# Binder swaps against a bacterial 3-hydroxyacyl-ACP dehydratase

This site on a bacterial 3-hydroxyacyl-ACP dehydratase poses a mixed chemical problem. An exposed strand edge offers backbone hydrogen bonds, while the neighbouring surface combines aliphatic and aromatic side chains with a glutamate and other polar groups. A binder has to cover the greasy parts without stranding the polar ones.

Target sequence: MNNITISDLTLDDLLPHRGHMMLLDKVLEVDSKHALTLCRVKKSWPMADETGVHPLILIELAAQTAGVCNGLDRIQTQGIDSDQMGWLVGVKKTEFFINTLPFGSEIMVQAENTYNFENLREVSCQLHLDNTLICTSLLQLFQA

Starting minibinder, 79 residues: GVPKVTVQIRMPPGLTNDPNSIAEKLYKVVYSDLVKVTVEPDEDDEELTEEEIAALEQEVLEKFREYIGLHANYILAKQ

This is the structural model for those sequences.
Amino acid sequence: MNNITISDLTLDDLLPHRGHMMLLDKVLEVDSKHALTLCRVKKSWPMADETGVHPLILIELAAQTAGVCNGLDRIQTQGIDSDQMGWLVGVKKTEFFINTLPFGSEIMVQAENTYNFENLREVSCQLHLDNTLICTSLLQLFQA
Amino acid sequence: GVPKVTVQIRMPPGLTNDPNSIAEKLYKVVYSDLVKVTVEPDEDDEELTEEEIAALEQEVLEKFREYIGLHANYILAKQ
């Protein structure tokens, strides 16, 4: 069945992450090459301390958002029962413009797939806190 | 301003679709010369000394190792 309606898909359909490892709250926009997601910084996130979350977690937000568009592409080409697994296998470059992520702040994550070769994907990401660019990232992911 | 932090990983050659091999590569990367962290002070902020920059770079490197460790363990647990 190749006619799956995008609005019927959940984050659990798109990504293998569960529980505390699922950091995204909502998919705002998605197609096979682009994703826009939203999350709120929580005390339960990895790398949290008493004041906020270390910005290195932004790499994980970017990787999960990249997984959203790659996951949709997978479902559309291979079906909803295909292997969900994907791995971050490289960080070509990530630049951070913020020292800490305050609890309760809202982060918007944009991902654009820029290169495919076999199971390898390259994804360019931009992350904003309150309309301020706080991180850019160029990631390499390996689709199972 | 806020100092700019850059993280780069130089992946070892030979990607495979074997999860154990991927996890081993990730673990190898975090304890090798393949990770580069650079901290650049903002021109308008308090001047950071070379010692303060090195400490920030080391802190980021340690946090990156923590992150990759969580990721590698997640890969192994899903098998």

The binder's first strand pairs with target residues Val91 to Phe96. Its first helix rests against target Trp87, and its second crosses target Leu56, Ile59, Glu60 and Leu88. None of these binders has been made or assayed, so all structures and binding effects are predictions.

## Lys78→Trp

The predicted affinity class for Lys78→Trp is essentially unaltered. Near the end of the binder's second helix, lysine touches target Met85, and tryptophan reaches target Pro16 as well. The extra contact brings no clear benefit, and the starting sequence remains the working design.

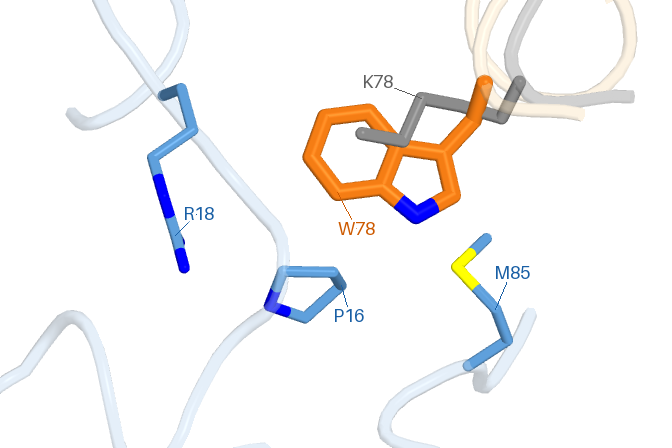
Lys78→Trp beside target Pro16, Arg18 and Met85, with the old side chain gray, the new one orange and target residues blue. Dashes in these pictures mark polar contacts in a single prediction; the text counts only contacts that most of the models share.

## Lys63→Gln + Tyr67→Arg

As a result of Lys63→Gln + Tyr67→Arg, predicted affinity decreases. On the second helix, Lys63 meets target His54, while Tyr67 lies among target Met47, Ile59 and Leu88 and hydrogen-bonds to Glu60. The variant cannot be placed reliably. Arginine may suit that largely nonpolar pocket poorly, but neither swap is isolated.

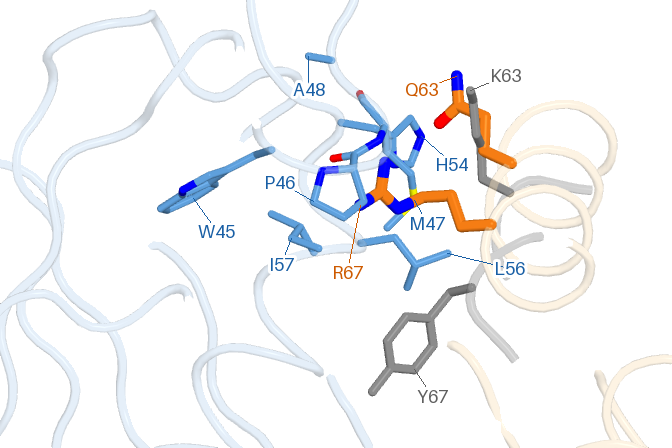
Lys63→Gln + Tyr67→Arg laid onto the earlier pose, near target Met47, His54 and Leu56.

## Phe64→Gln

Phe64→Gln likely makes a looser binder than the working design. The ring extends from the second helix onto target Leu56 and Ile59. The variant has no dependable pose, but a polar amide is plausibly a poor cover for those hydrocarbon side chains.

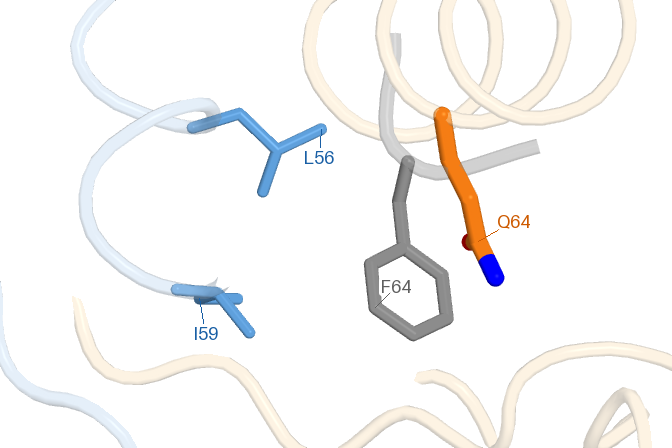
Phe64→Gln beside target Leu56 and Ile59.

## Val2→Leu + Val7→Glu

The sequence containing Val2→Leu + Val7→Glu is predicted to bind more loosely. Val2, in the binder's opening loop, touches target Phe97 and Ile98, and Val7 pairs its strand backbone with target Thr94. The new arrangement is uncertain. Burying a charge along the paired strands could be costly, although either swap may be responsible.

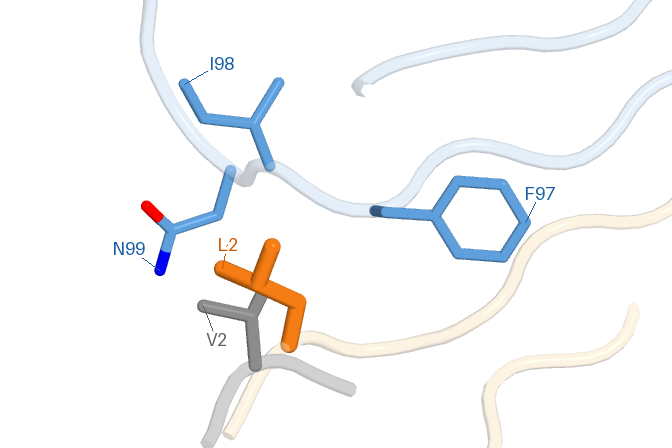
Val2→Leu beside target Phe97, Ile98 and Asn99.

## Ile75→Phe + Lys78→Phe

Ile75→Phe + Lys78→Phe is expected to weaken binding. The original second-helix residues contact target Trp87 and Met85, respectively, and no trustworthy pose emerges for their replacements. Since position 78 tolerates tryptophan, crowding at 75 is a reasonable but unproven explanation.

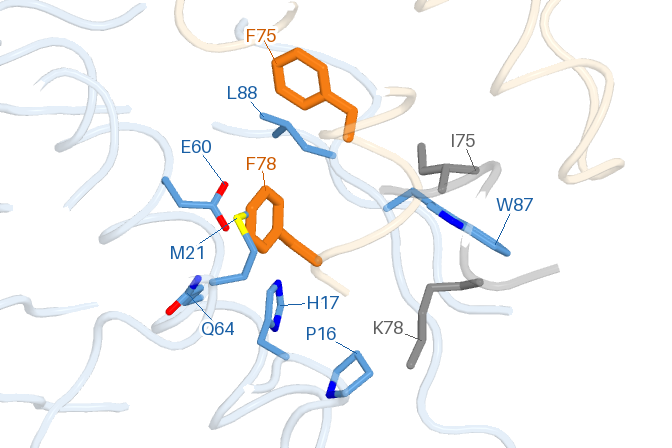
Ile75→Phe + Lys78→Phe laid onto the earlier pose, near target Pro16, His17 and Trp87.

## Val7→Tyr

The predicted affinity class for Val7→Tyr is greatly improved. The backbone hydrogen bond at this position moves from target Thr94 to Phe96, and tyrosine also rests against Phe96. Binder Ile9 gains target Leu56, while binder Lys4 loses its salt bridge to target Glu95. The strand appears to settle differently, perhaps covering more nonpolar surface. This becomes the working design.

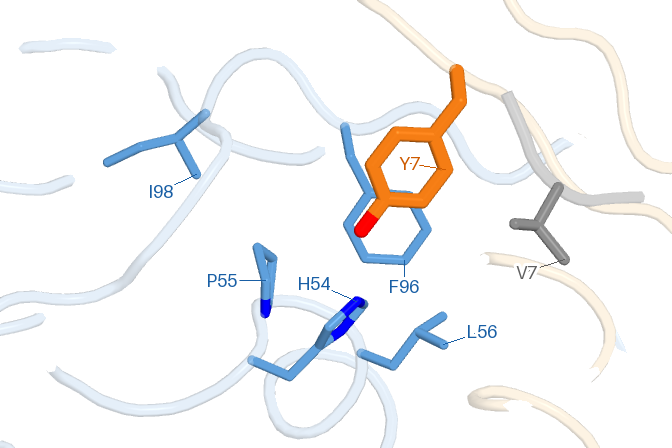
Val7→Tyr near target Leu56, Phe96 and Ile98, with the old binder laid onto the new pose.

## Ile9→Met + Ile75→Met

With Ile9→Met + Ile75→Met, computed affinity increases sharply. The pose shifts: on the binder strand, position 9 leaves target Leu56 and Phe96 for Val89, Gly90 and Val91, and its backbone bond moves from Thr94 to Val91. Binder Met75 keeps target Trp87 and adds Met85, and the Lys4 salt bridge returns. Flexible, unbranched chains may fit these surfaces better, though the credit cannot be divided. Both swaps are carried forward.

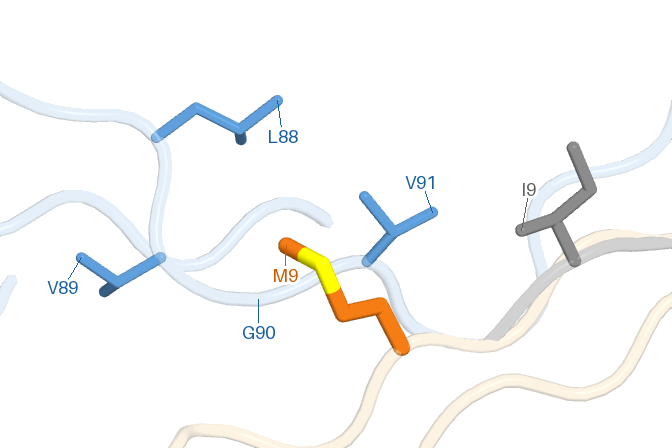
Ile9→Met near target Val89, Gly90 and Val91, with the old binder laid onto the new pose.

## Met75→Trp

Met75→Trp is predicted to make a much looser binder than the working design. Methionine lies against target Met85 and Trp87, whereas the tryptophan variant finds no reliable placement. A rigid ring may be too bulky here, consistent with the earlier design containing Phe75.

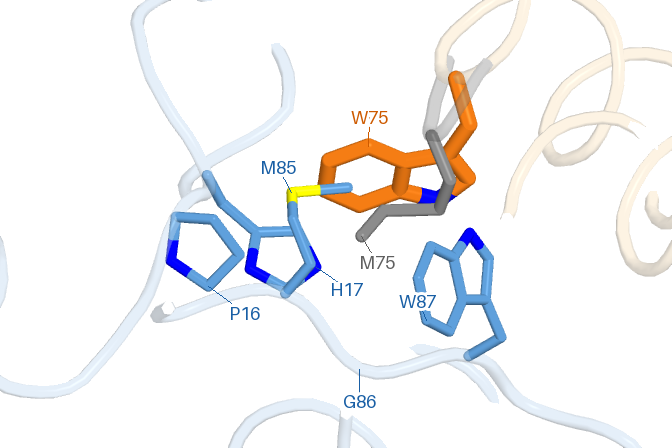
Met75→Trp beside target His17, Met85 and Trp87.

## Tyr74→Glu

The sequence containing Tyr74→Glu is modelled as binding far more loosely. On the second helix, both residues touch target Met21 and hydrogen-bond to the backbone of Arg18, but glutamate loses the contact with target His17. This suggests that the ring supplies something the hydrogen bond alone cannot.

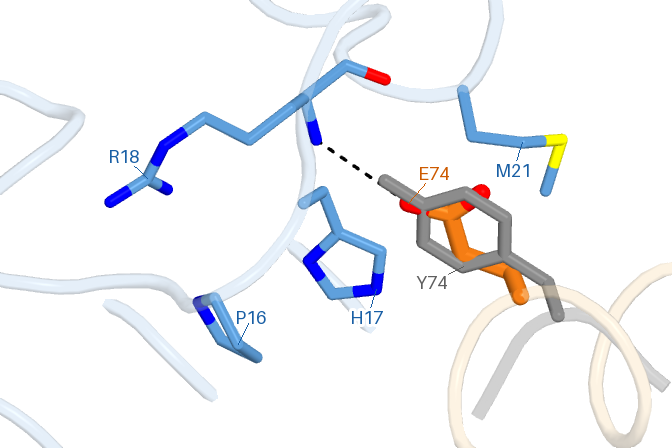
Tyr74→Glu beside target His17, Arg18 and Met21.

## Pro19→Val + Phe64→Trp

Pro19→Val + Phe64→Trp is expected to weaken binding substantially. In the first helix, valine preserves proline's contact with target Trp87. At 64, tryptophan keeps target Leu56 but trades Val91 for Ile59, and binder Tyr7 loses target Leu56 and Phe96. The larger ring may disturb the adjacent strand, though a cost from Val19 cannot be excluded.

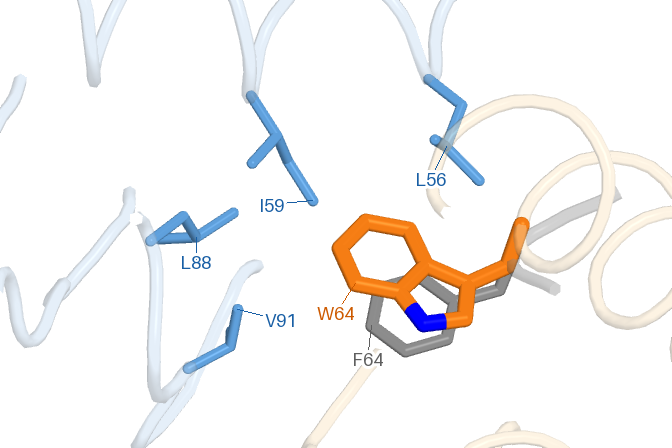
Phe64→Trp among target Leu56, Ile59, Leu88 and Val91.

## Ala23→Phe

The predicted affinity class for Ala23→Phe is severely compromised. Both residues touch target Trp87 from the first helix, and the variant even adds contacts elsewhere. The contacts do not explain this loss.

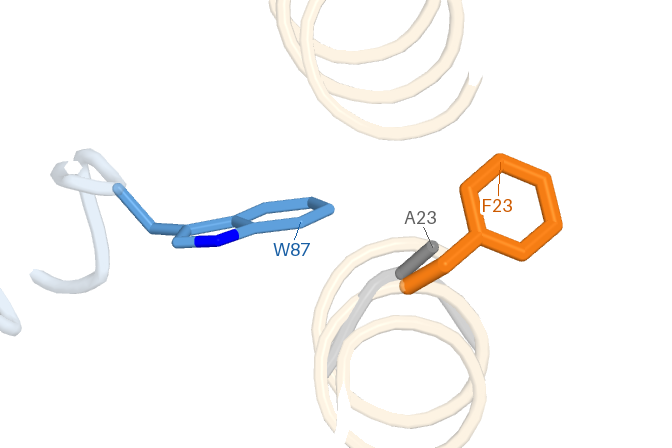
Ala23→Phe beside target Trp87.

## Tyr7→Val

As a result of Tyr7→Val, predicted affinity increases. Valine gives up target Leu56 but retains Phe96 and the backbone bond to Thr94. Nearby, binder Val5 gains target Phe96, binder Thr6 meets target Lys93, and binder Gln8 hydrogen-bonds to the backbone of target Lys92.

Tyrosine is favored at 7 alongside the two isoleucines, and valine alongside the two methionines, so the preferred size probably depends on how the strand sits. Val7 joins the working design.

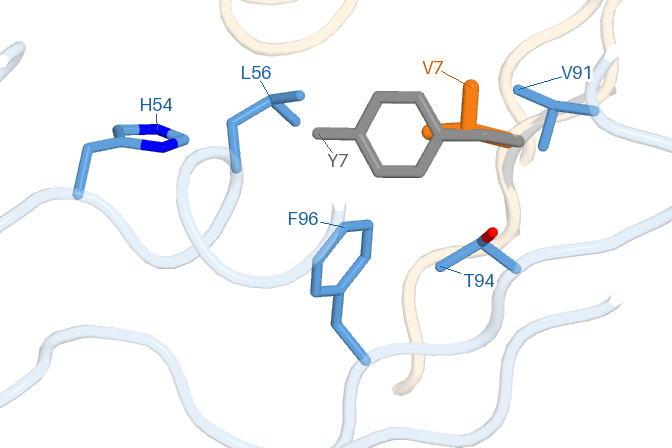
Tyr7→Val near target Leu56, Thr94 and Phe96.

## Leu26→Tyr

Leu26→Tyr likely makes a far looser binder than the working design. Leucine, in the first helix, only grazes target Trp87, Leu88 and Val89. Tyrosine presses against Trp87 and hydrogen-bonds to the Leu88 backbone, but binder Pro19 and Ala23 lose Trp87, and binder Phe64 loses target Val91. Its added reach may push neighbouring contacts apart.

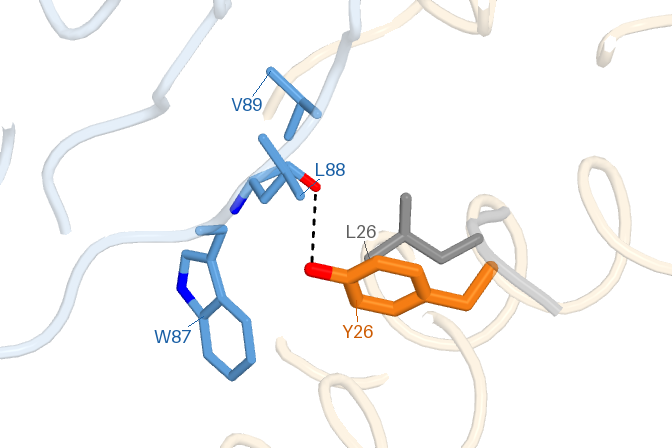
Leu26→Tyr beside target Trp87, Leu88 and Val89.

## Phe64→Val

The sequence containing Phe64→Val is predicted to bind much more loosely. Phenylalanine spans target Leu56, Ile59 and Val91, while valine reaches only Leu56. Together with the glutamine and tryptophan designs, this suggests that both size and nonpolar character matter here.

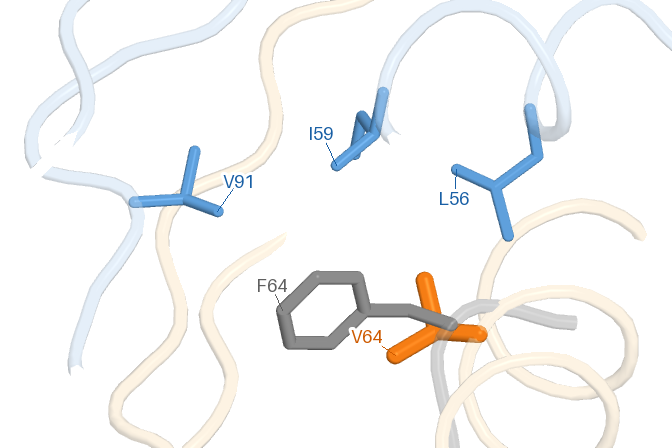
Phe64→Val beside target Leu56, Ile59 and Val91.

## Lys63→Asp

Lys63→Asp is expected to leave binding about as it is. Aspartate maintains the contact with target His54 and adds a hydrogen bond to it. The charge at this position seems to matter little, and the working design keeps lysine.

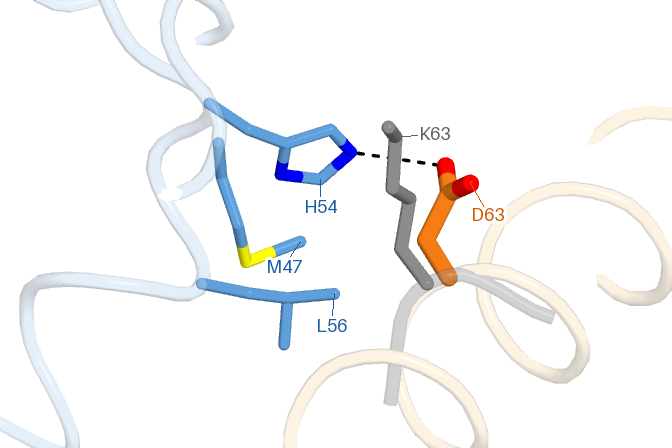
Lys63→Asp near target Met47, His54 and Leu56.

## Pro19→Trp + Tyr67→Met

The predicted affinity class for Pro19→Trp + Tyr67→Met is compromised. Binder Trp19 extends beyond target Trp87 to Met85, Phe142 and Ala144. Binder Met67 retains target Met47 and Ile59 but loses Leu56, Leu88 and the hydrogen bond to Glu60. Those losses may outweigh the added surface, though the swaps are not assessed separately.

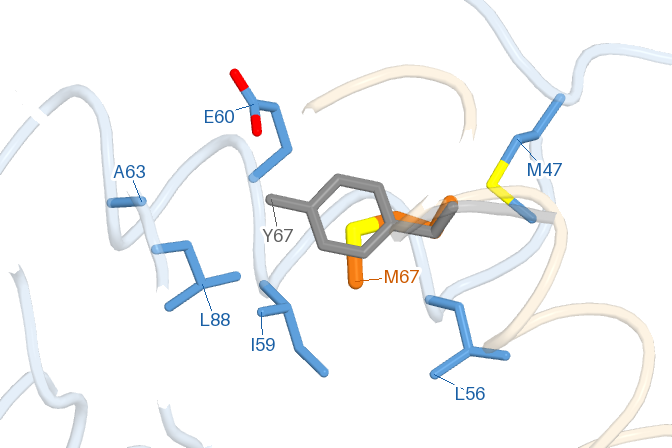
Tyr67→Met among target Met47, Ile59, Glu60 and Leu88.

## The overall best design

The top-ranked design differs from the start by Ile9→Met + Ile75→Met and is predicted to bind far better, with a confidently modelled interface.

Its sequence: GVPKVTVQMRMPPGLTNDPNSIAEKLYKVVYSDLVKVTVEPDEDDEELTEEEIAALEQEVLEKFREYIGLHANYMLAKQ

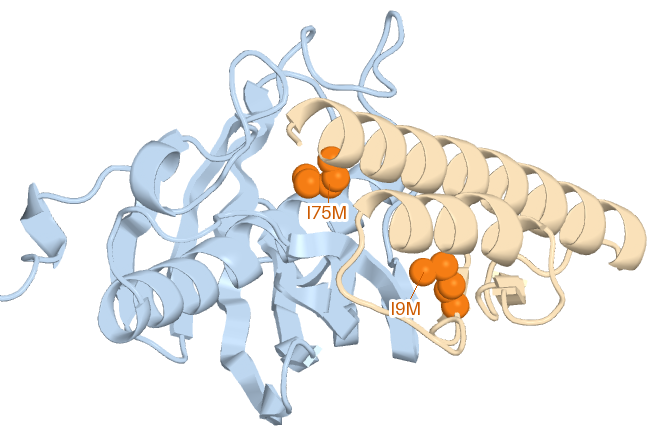
The whole complex, with the target pale blue, the binder pale orange and the side chains from Ile9→Met + Ile75→Met as orange spheres.

## What this target wants

The predictions favor a binder strand whose positions 5, 7 and 9 pair with the backbone of target Phe96, Thr94 and Val91. Flexible methionines at binder 9 and 75 are favored as a pair, and with them a compact valine at 7.

On the second helix, the predictions favor Phe64 over target Leu56, Ile59 and Val91, and Tyr74 against target His17 and Met21. Binder Tyr67 combines nonpolar contact with a hydrogen bond to target Glu60, although its support comes only from paired swaps. Positions 63 and 78 tolerate the single swaps tried.

The changes to avoid are small or polar residues at 64, glutamate at 74, and large rings at 23, 26 or 75 around target Trp87. An added contact or hydrogen bond is a poor guide by itself, especially when neighbouring residues lose theirs.